# Mutating an antibody Fv against an actinomycete DNA-binding protein

The target is a DNA-binding protein from Actinomycetes.

Target sequence: MPEQEVATEPVLYRVKDAMAVLRMSKTVIYELIRAGRLRTVKEGRTRFVPASAIAEYVALLEREAGGRK

Starting Fv: VH: QVQLQQSGPELVRPGVSVKISCKGSGYTFTDYDMHWVKQSHAESLEWIGVIDPDDGFINYNQKFKDKATMTVDISSSTAYLELARLTSEDSAIYYCARTDDDSIAFAYWGQGTLVTVSS VL: DIVMTQTPKFLLVSAGDKVTITCKASQSVFDFLTWYQQKPGQSPKLLIYYASRRHTGVPDRFTGSGYGTDFTFTISTVQAEDLAVYFCQQLFSYPLTFGGGTKVEIK

Structure prediction before any mutation:
Amino acid sequence: MPEQEVATEPVLYRVKDAMAVLRMSKTVIYELIRAGRLRTVKEGRTRFVPASAIAEYVALLEREAGGRK
Amino acid sequence: QVQLQQSGPELVRPGVSVKISCKGSGYTFTDYDMHWVKQSHAESLEWIGVIDPDDGFINYNQKFKDKATMTVDISSSTAYLELARLTSEDSAIYYCARTDDDSIAFAYWGQGTLVTVSS
Amino acid sequence: DIVMTQTPKFLLVSAGDKVTITCKASQSVFDFLTWYQQKPGQSPKLLIYYASRRHTGVPDRFTGSGYGTDFTFTISTVQAEDLAVYFCQQLFSYPLTFGGGTKVEIK
Repeated sequence: MPEQEVATEPVLYRVKDAMAVLRMSKTVIYELIRAGRLRTVKEGRTRFVPASAIAEYVALLEREAGGRK
Repeated sequence: QVQLQQSGPELVRPGVSVKISCKGSGYTFTDYDMHWVKQSHAESLEWIGVIDPDDGFINYNQKFKDKATMTVDISSSTAYLELARLTSEDSAIYYCARTDDDSIAFAYWGQGTLVTVSS
Repeated sequence: DIVMTQTPKFLLVSAGDKVTITCKASQSVFDFLTWYQQKPGQSPKLLIYYASRRHTGVPDRFTGSGYGTDFTFTISTVQAEDLAVYFCQQLFSYPLTFGGGTKVEIK
């Protein structure tokens, strides 16, 4: 079942797909990656954003918004 | 030495199309996205869209989706903005702009191309 | 679309005055907020990025602050060459919208 590799668990998003999920411009998502605020993994020449990295980033934003009063 | 050189002013009749060029020099053209911005008057800047010369990624401001077409010619390091079926509301200065690595903001701008649509 | 509401639209000031311009975003853009200066007959020039960082070569009389939805741009001691229109722009989400601009004139 080659199509079952994404059954339930870590979903890897291509950067373009992560942009759609996060509703971010391309410039912003690459800056977040460069700054280490959005974790990625490389598979060959392709950069992916794990679903867990998206969750970590959302949690980071929630902490920063809370700290800004 | 990054430079964005735009084509000269256009005076056109309503209903005609115009194609504006923006030649990038002093950098690797395919490494950076090209943005287009419309200035209708001194206090009105509107983002038209972005095109990635490397993979063809495009995002249009929905307002300009049926008006503007962005293309690139990698061999000449030139981006193009085509404006269709011009009306007086399309009279404006049109800019190309590129980000830099540090600020991610539009650090480099072309000199602008004045488009005048006469009735 | 994220609407950027920039105020005031116009300021007439004397050299040496403090200029304050605000931008309010209709939803959070975090710190992805930029300020440009456009002098008559020129292309826009980047002044401030990440809400508060000065671009290379920008004098320290130009400052920015803010996070989220409320942003402020200040010229601490305005000079004659600061006659320009100033724009904010958010870079967080497409379309990359600008504020309506603030024209600053010097008496």

All structures and binding effects described here are computed predictions, not measurements.

## The contacts around target Glu31, Lys26 and Val28

Round 1 tests L:Y50R in CDR-L2 (H: and L: mark the antibody's heavy and light chains, target residues have no prefix, and each chain is numbered sequentially). L:Tyr50 lies against Glu31, on a target helix, and hydrogen-bonds to it. The mutant comes out ahead in the prediction and becomes the parent sequence, the best design so far and the base for further mutation. L:Arg50 forms a salt bridge with Glu31, whose carboxylate probably prefers a full positive charge to a neutral hydroxyl.

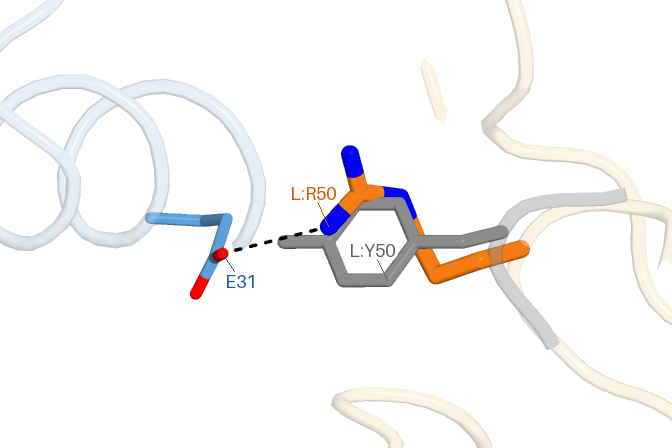
L:Y50R beside Glu31, with the old side chain in gray, the new one in orange and the target in blue. These views use one predicted model apiece and draw its polar contacts as dashes; the text goes by what most predictions agree on, which may be fewer bonds.

Round 2 combines H:F57L/L:F32L. H:Phe57 in CDR-H2 rests on Lys16, Met19 and Lys26, while L:Phe32 in CDR-L1 covers Val28. Predicted binding is sharply reduced, and the parent sequence stands. The mutant cannot be placed reliably on the target, so there are no new contacts to read. Leucine is still hydrophobic but lacks the broad face of a ring, which may matter at either site; this pair alone cannot say which.

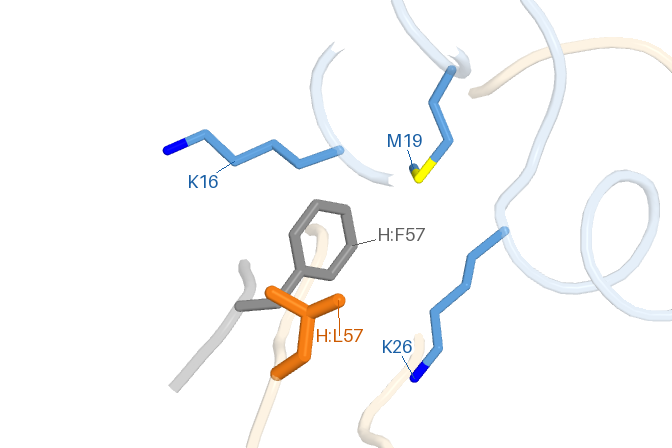
H:F57L with target Lys16, Met19 and Lys26.

## CDR-L3 and the target loop at Arg23 to Ser25

Round 3 puts aspartates into CDR-L3 with L:S93D/L:Y94D. L:Ser93 hydrogen-bonds to the backbone of Arg23, and L:Tyr94 sits against Ser25 while bonding to the backbone of Lys26. Predicted binding is improved, and both mutations are carried forward. L:Asp93 lies along Arg23 and makes a salt bridge with it, while L:Asp94 stays against Ser25 but gives up the hydrogen bond. The new charge pair is a plausible source of the gain, although the mutations are not separated here.

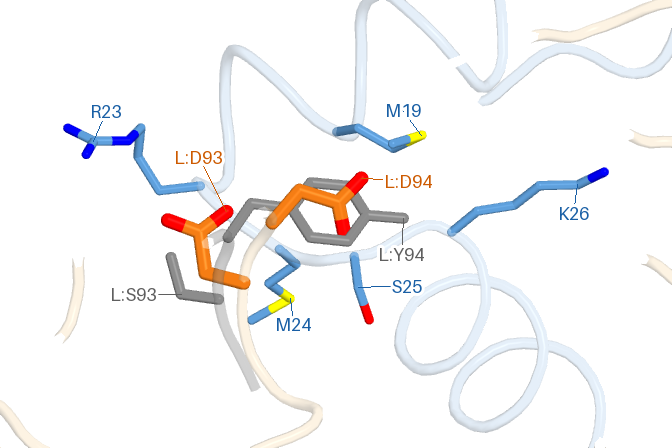
L:S93D/L:Y94D among target Met19, Arg23, Met24, Ser25 and Lys26.

In round 4 the mutation is L:L96W, at a CDR-L3 leucine that only grazes Ser25. It comes out far behind in the prediction and is dropped. No dependable binding arrangement emerges. Position 96 typically lies near the junction of the heavy and light domains, so a bulky indole may crowd the surrounding loops or the target.

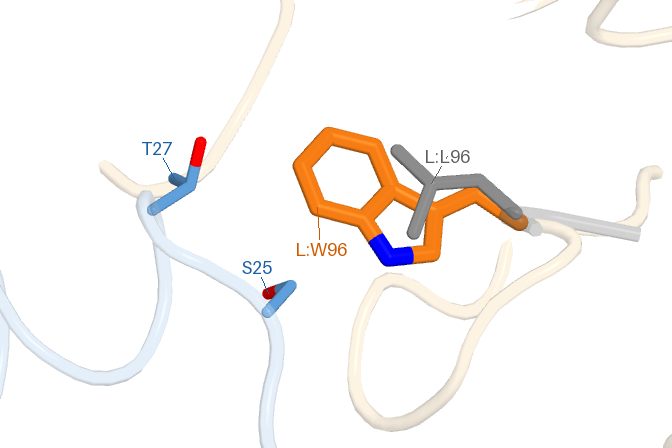
L:L96W near target Ser25 and Thr27.

Round 5 tries H:F57S/L:F92L. H:Phe57 has its contacts with Lys16, Met19 and Lys26, and L:Phe92 in CDR-L3 leans on Met24 and Val28 while its backbone hydrogen-bonds to that of Ser25. Predicted binding is essentially unchanged, so the parent sequence is kept.

H:Ser57 has no lasting contact with the target. L:Leu92 keeps Met24 and the backbone bond but loses Val28, and the salt bridge from L:Asp93 to Arg23 also disappears. The contacts do not explain why these losses cost so little, but neither ring appears indispensable.

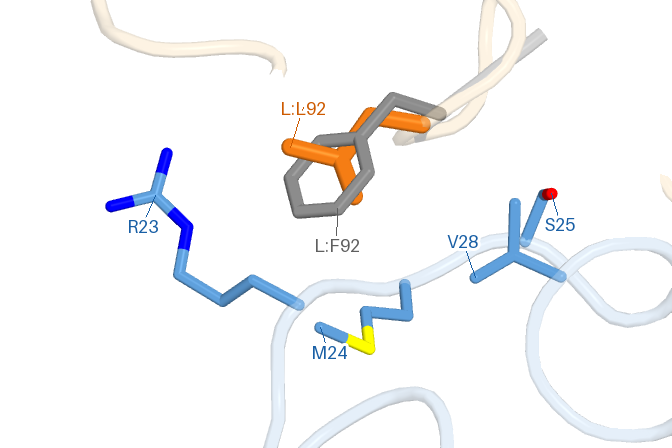
L:F92L with target Arg23, Met24, Ser25 and Val28.

## The partners of target Lys26 and Val28

Round 6 makes H:D52Q in CDR-H2, where the aspartate forms a salt bridge with Lys26. The mutant falls behind in the prediction and is set aside. H:Gln52 only brushes the lysine. An amide can still accept a hydrogen bond, so the result suggests that the negative charge is what counts here.

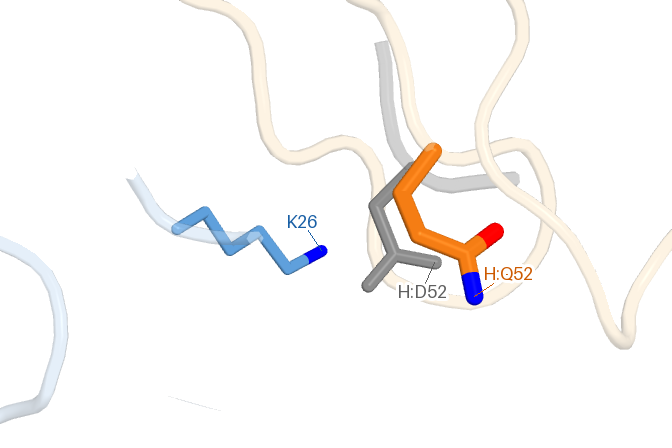
H:D52Q next to target Lys26.

Round 7 changes the CDR-L1 ring that covers Val28, with L:F32S. Predicted binding is greatly reduced, and L:Phe32 stays. The modelled complex has no trustworthy arrangement, possibly because a small polar serine cannot shield the valine. Since H:Phe57 could be replaced in round 5, this also makes L:F32L the likelier cause of the loss in round 2. If so, position 32 needs the size or shape of the ring as well as its hydrophobicity.

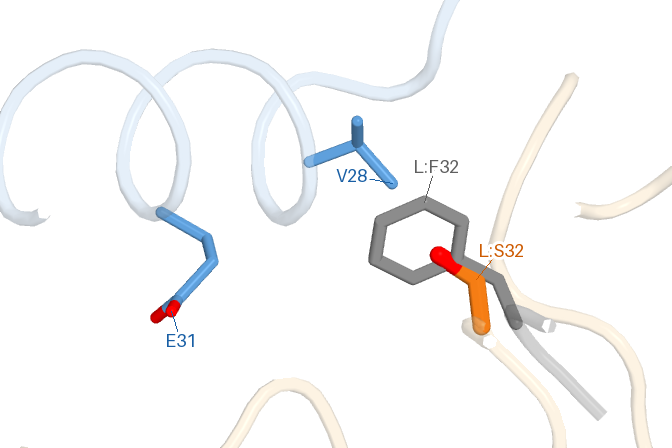
L:F32S with target Val28 and Glu31.

## CDR-L3 positions 91 to 93

Round 8 introduces L:F92K, replacing the phenylalanine that touches Met24 and Val28 and pairs its backbone with Ser25. This one comes out ahead in the prediction and joins the parent sequence. L:Lys92 keeps the backbone pairing and trades the ring's packing for a hydrogen bond to the Arg23 backbone. Meanwhile, L:Phe30 picks up contact with Met24.

Loops often expose carbonyl oxygens, and a long, flexible donor can reach one, an option that neither a phenylalanine nor a leucine side chain has. The likely benefit is an added polar contact with Met24 still covered.

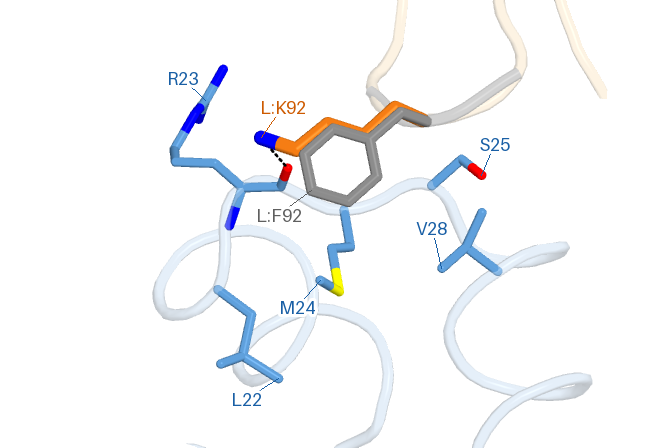
L:F92K alongside target Leu22, Arg23, Met24, Ser25 and Val28.

Next door, round 9 tests L:L91I. L:Leu91 hydrogen-bonds to Ser25 through its backbone. Predicted binding is improved, and the isoleucine is retained. L:Ile91 makes the same bond, so the contacts offer no explanation. A beta-branched side chain might steady the loop, but that is conjecture.

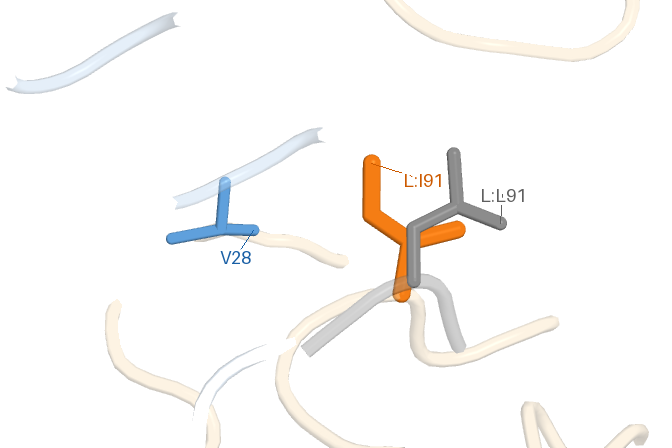
L:L91I near target Val28.

Round 10 is L:D93F, at the aspartate that lies along Arg23 and pairs with its charge. The prediction puts the mutant far behind, and it is discarded. L:Phe93 still rests on Arg23, but the salt bridge is gone. So are the hydrogen bond from L:Lys92 to the Arg23 backbone and the contact between L:Phe30 and Leu61. Aromatic rings can stack well on arginine, yet here the ring seems a poor substitute for the charge and may shift its neighbours.

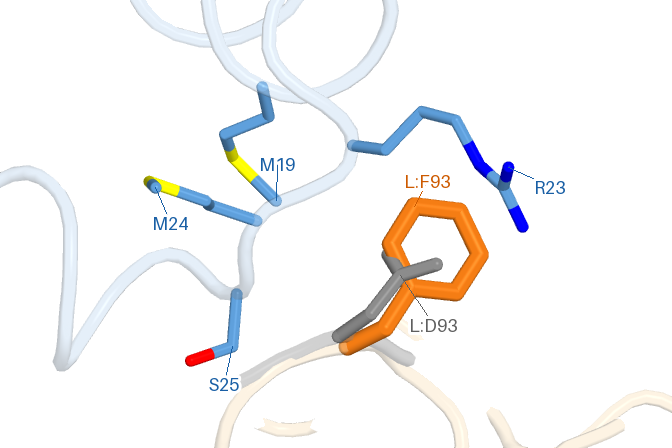
L:D93F with target Met19, Arg23, Met24 and Ser25.

Round 11 replaces the same salt-bridging partner of Arg23 by way of L:D93I. Predicted binding is reduced, though less severely, and the aspartate remains. L:Ile93 makes only glancing contact with Arg23 and Ser25, and L:Lys92 again loses its bond to the Arg23 backbone. Together, these hydrophobic replacements suggest that L:Asp93 both matches the arginine's charge and helps position the loop for L:Lys92.

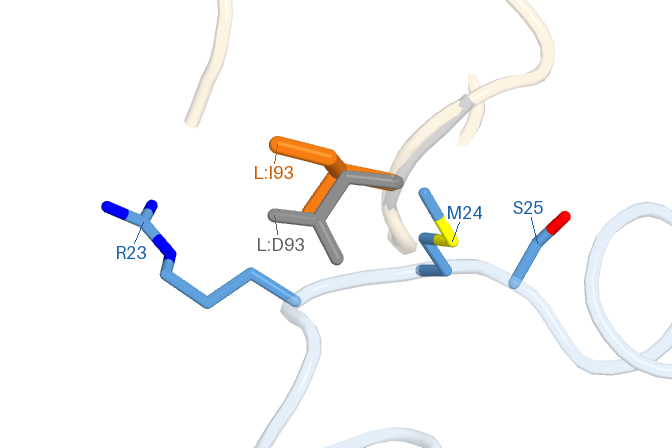
L:D93I with target Arg23, Met24 and Ser25.

## CDR-H1, CDR-H2 and CDR-L1

Round 12 pairs H:D33R/H:N59S. H:Asp33 in CDR-H1 sits against Lys26 and forms a salt bridge with it, whereas H:Asn59 in CDR-H2 hardly reaches Met19. A large reduction in predicted binding follows, and neither mutation is kept. The Fv's position on the target becomes uncertain. The natural suspect is H:Arg33, which puts a larger, positive side chain next to a lysine, but a contribution from H:Ser59 cannot be excluded.

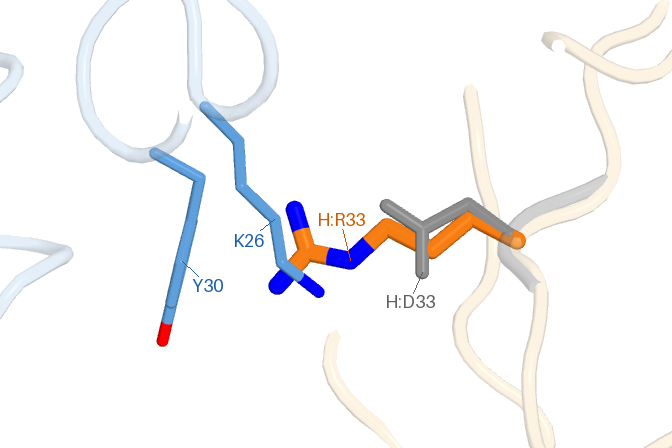
H:D33R laid onto the earlier design's pose, with target Lys26 and Tyr30.

Round 13 moves to CDR-L1 with L:F30P. In the parent sequence, L:Phe30 spans Met24 and Leu61. The variant comes out behind in the prediction and is not adopted. L:Pro30 makes no persistent target contact, and a new hydrogen bond from the H:Ile58 backbone to Lys16 evidently does not compensate. Proline is probably too short to cover this hydrophobic patch, and it may also reshape the loop.

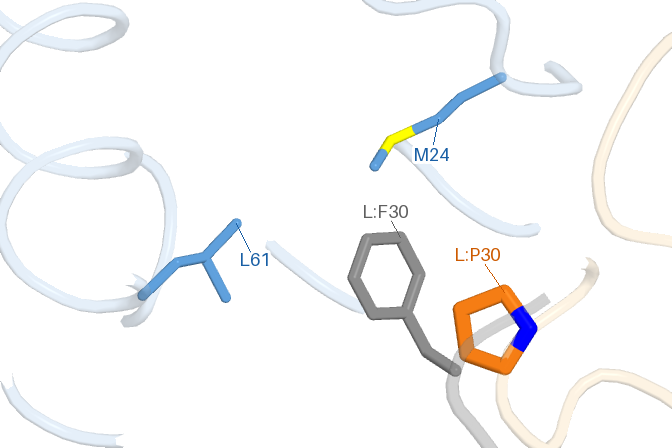
L:F30P with target Met24 and Leu61.

## Target Thr27, Glu31 and the interface rim

Round 14 tests H:I104E in CDR-H3, where the isoleucine lies across Thr27 and Glu31, a helical turn apart. Predicted binding is strongly reduced, leaving the parent sequence as it is. H:Glu104 touches the same residues but brings its carboxylate close to that of Glu31. Repulsion is the likely cause, consistent with the preference of Glu31 for a positive partner in round 1.

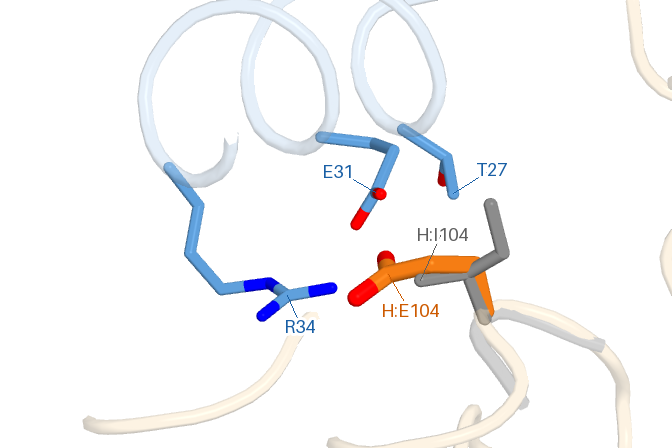
H:I104E with target Thr27, Glu31 and Arg34.

In round 15, H:I104L/L:D94E changes that same isoleucine on Thr27 and Glu31, along with the CDR-L3 aspartate resting on Ser25. The pair lands behind in the prediction and is dropped. H:Leu104 keeps the isoleucine's partners, and L:Glu94 keeps Ser25 while adding a hydrogen bond to the Lys26 backbone. Those contacts do not account for the loss. Leucine may fit less snugly, or the longer glutamate may cost more to hold in place, and this round cannot tell them apart.

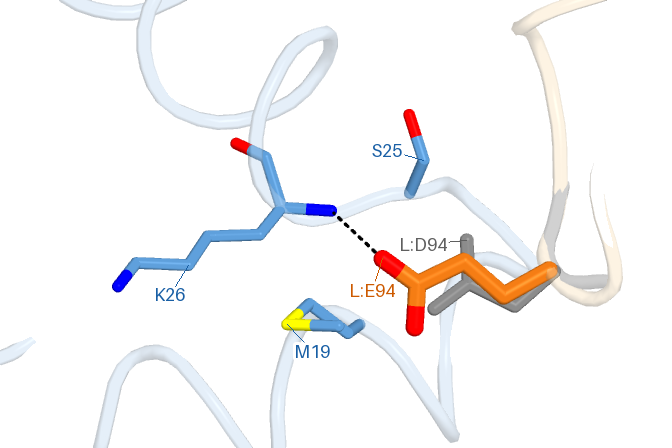
L:D94E with target Met19, Ser25 and Lys26.

Round 16 makes H:D54Y, at a CDR-H2 aspartate with no regular partner on the target. Predicted binding is about the same, and the mutation is not carried forward. H:Tyr54 just skims Arg45, which suggests that this position is too peripheral for either side chain to matter much.

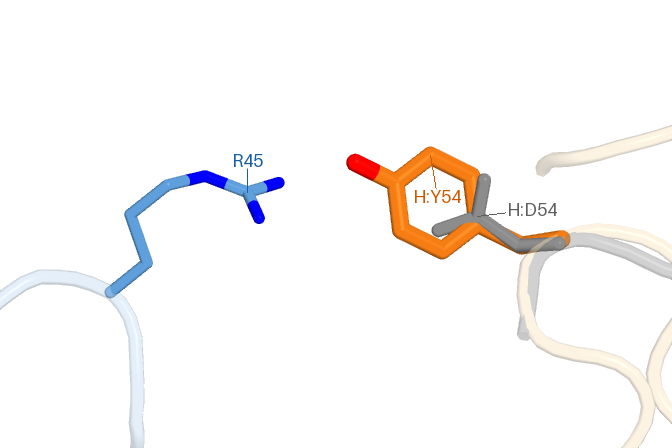
H:D54Y near target Arg45.

## The whole interface

The best design is the parent sequence established in round 9. It carries L:Y50R/L:L91I/L:F92K/L:S93D/L:Y94D with an unaltered heavy chain. It comes out far ahead of the starting Fv in the prediction, and its interface is modelled with confidence.

Final Fv: VH: QVQLQQSGPELVRPGVSVKISCKGSGYTFTDYDMHWVKQSHAESLEWIGVIDPDDGFINYNQKFKDKATMTVDISSSTAYLELARLTSEDSAIYYCARTDDDSIAFAYWGQGTLVTVSS VL: DIVMTQTPKFLLVSAGDKVTITCKASQSVFDFLTWYQQKPGQSPKLLIYRASRRHTGVPDRFTGSGYGTDFTFTISTVQAEDLAVYFCQQIKDDPLTFGGGTKVEIK

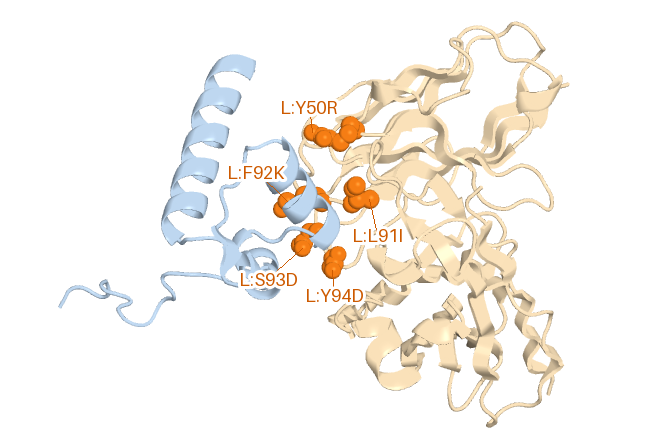
The final complex, with the target in pale blue, the binder in pale orange and the side chains that differ from the start as orange spheres.

The predictions favor a binder that meets this target's charged side chains with opposite charges: L:Arg50 for Glu31, L:Asp93 for Arg23, and H:Asp33 and H:Asp52 for Lys26. They also favor hydrophobic cover among those pairs, with the ring of L:Phe32 on Val28, L:Phe30 across Met24 and Leu61, and H:Ile104 against Thr27 and Glu31.

Along the target loop, the preferred CDR-L3 holds Ser25 through backbone hydrogen bonds from L:Ile91 and L:Lys92, with the lysine also reaching the Arg23 backbone and L:Asp94 resting on Ser25. H:Phe57 and H:Asp54 look more tolerant of change, while the framework contact between L:Tyr67 and Arg68 is untested.

The predictions argue against removing or reversing the acidic charges that face Arg23 and Lys26, placing an acid beside Glu31, shrinking L:Phe30 or L:Phe32, and putting a residue as bulky as tryptophan in place of L:Leu96.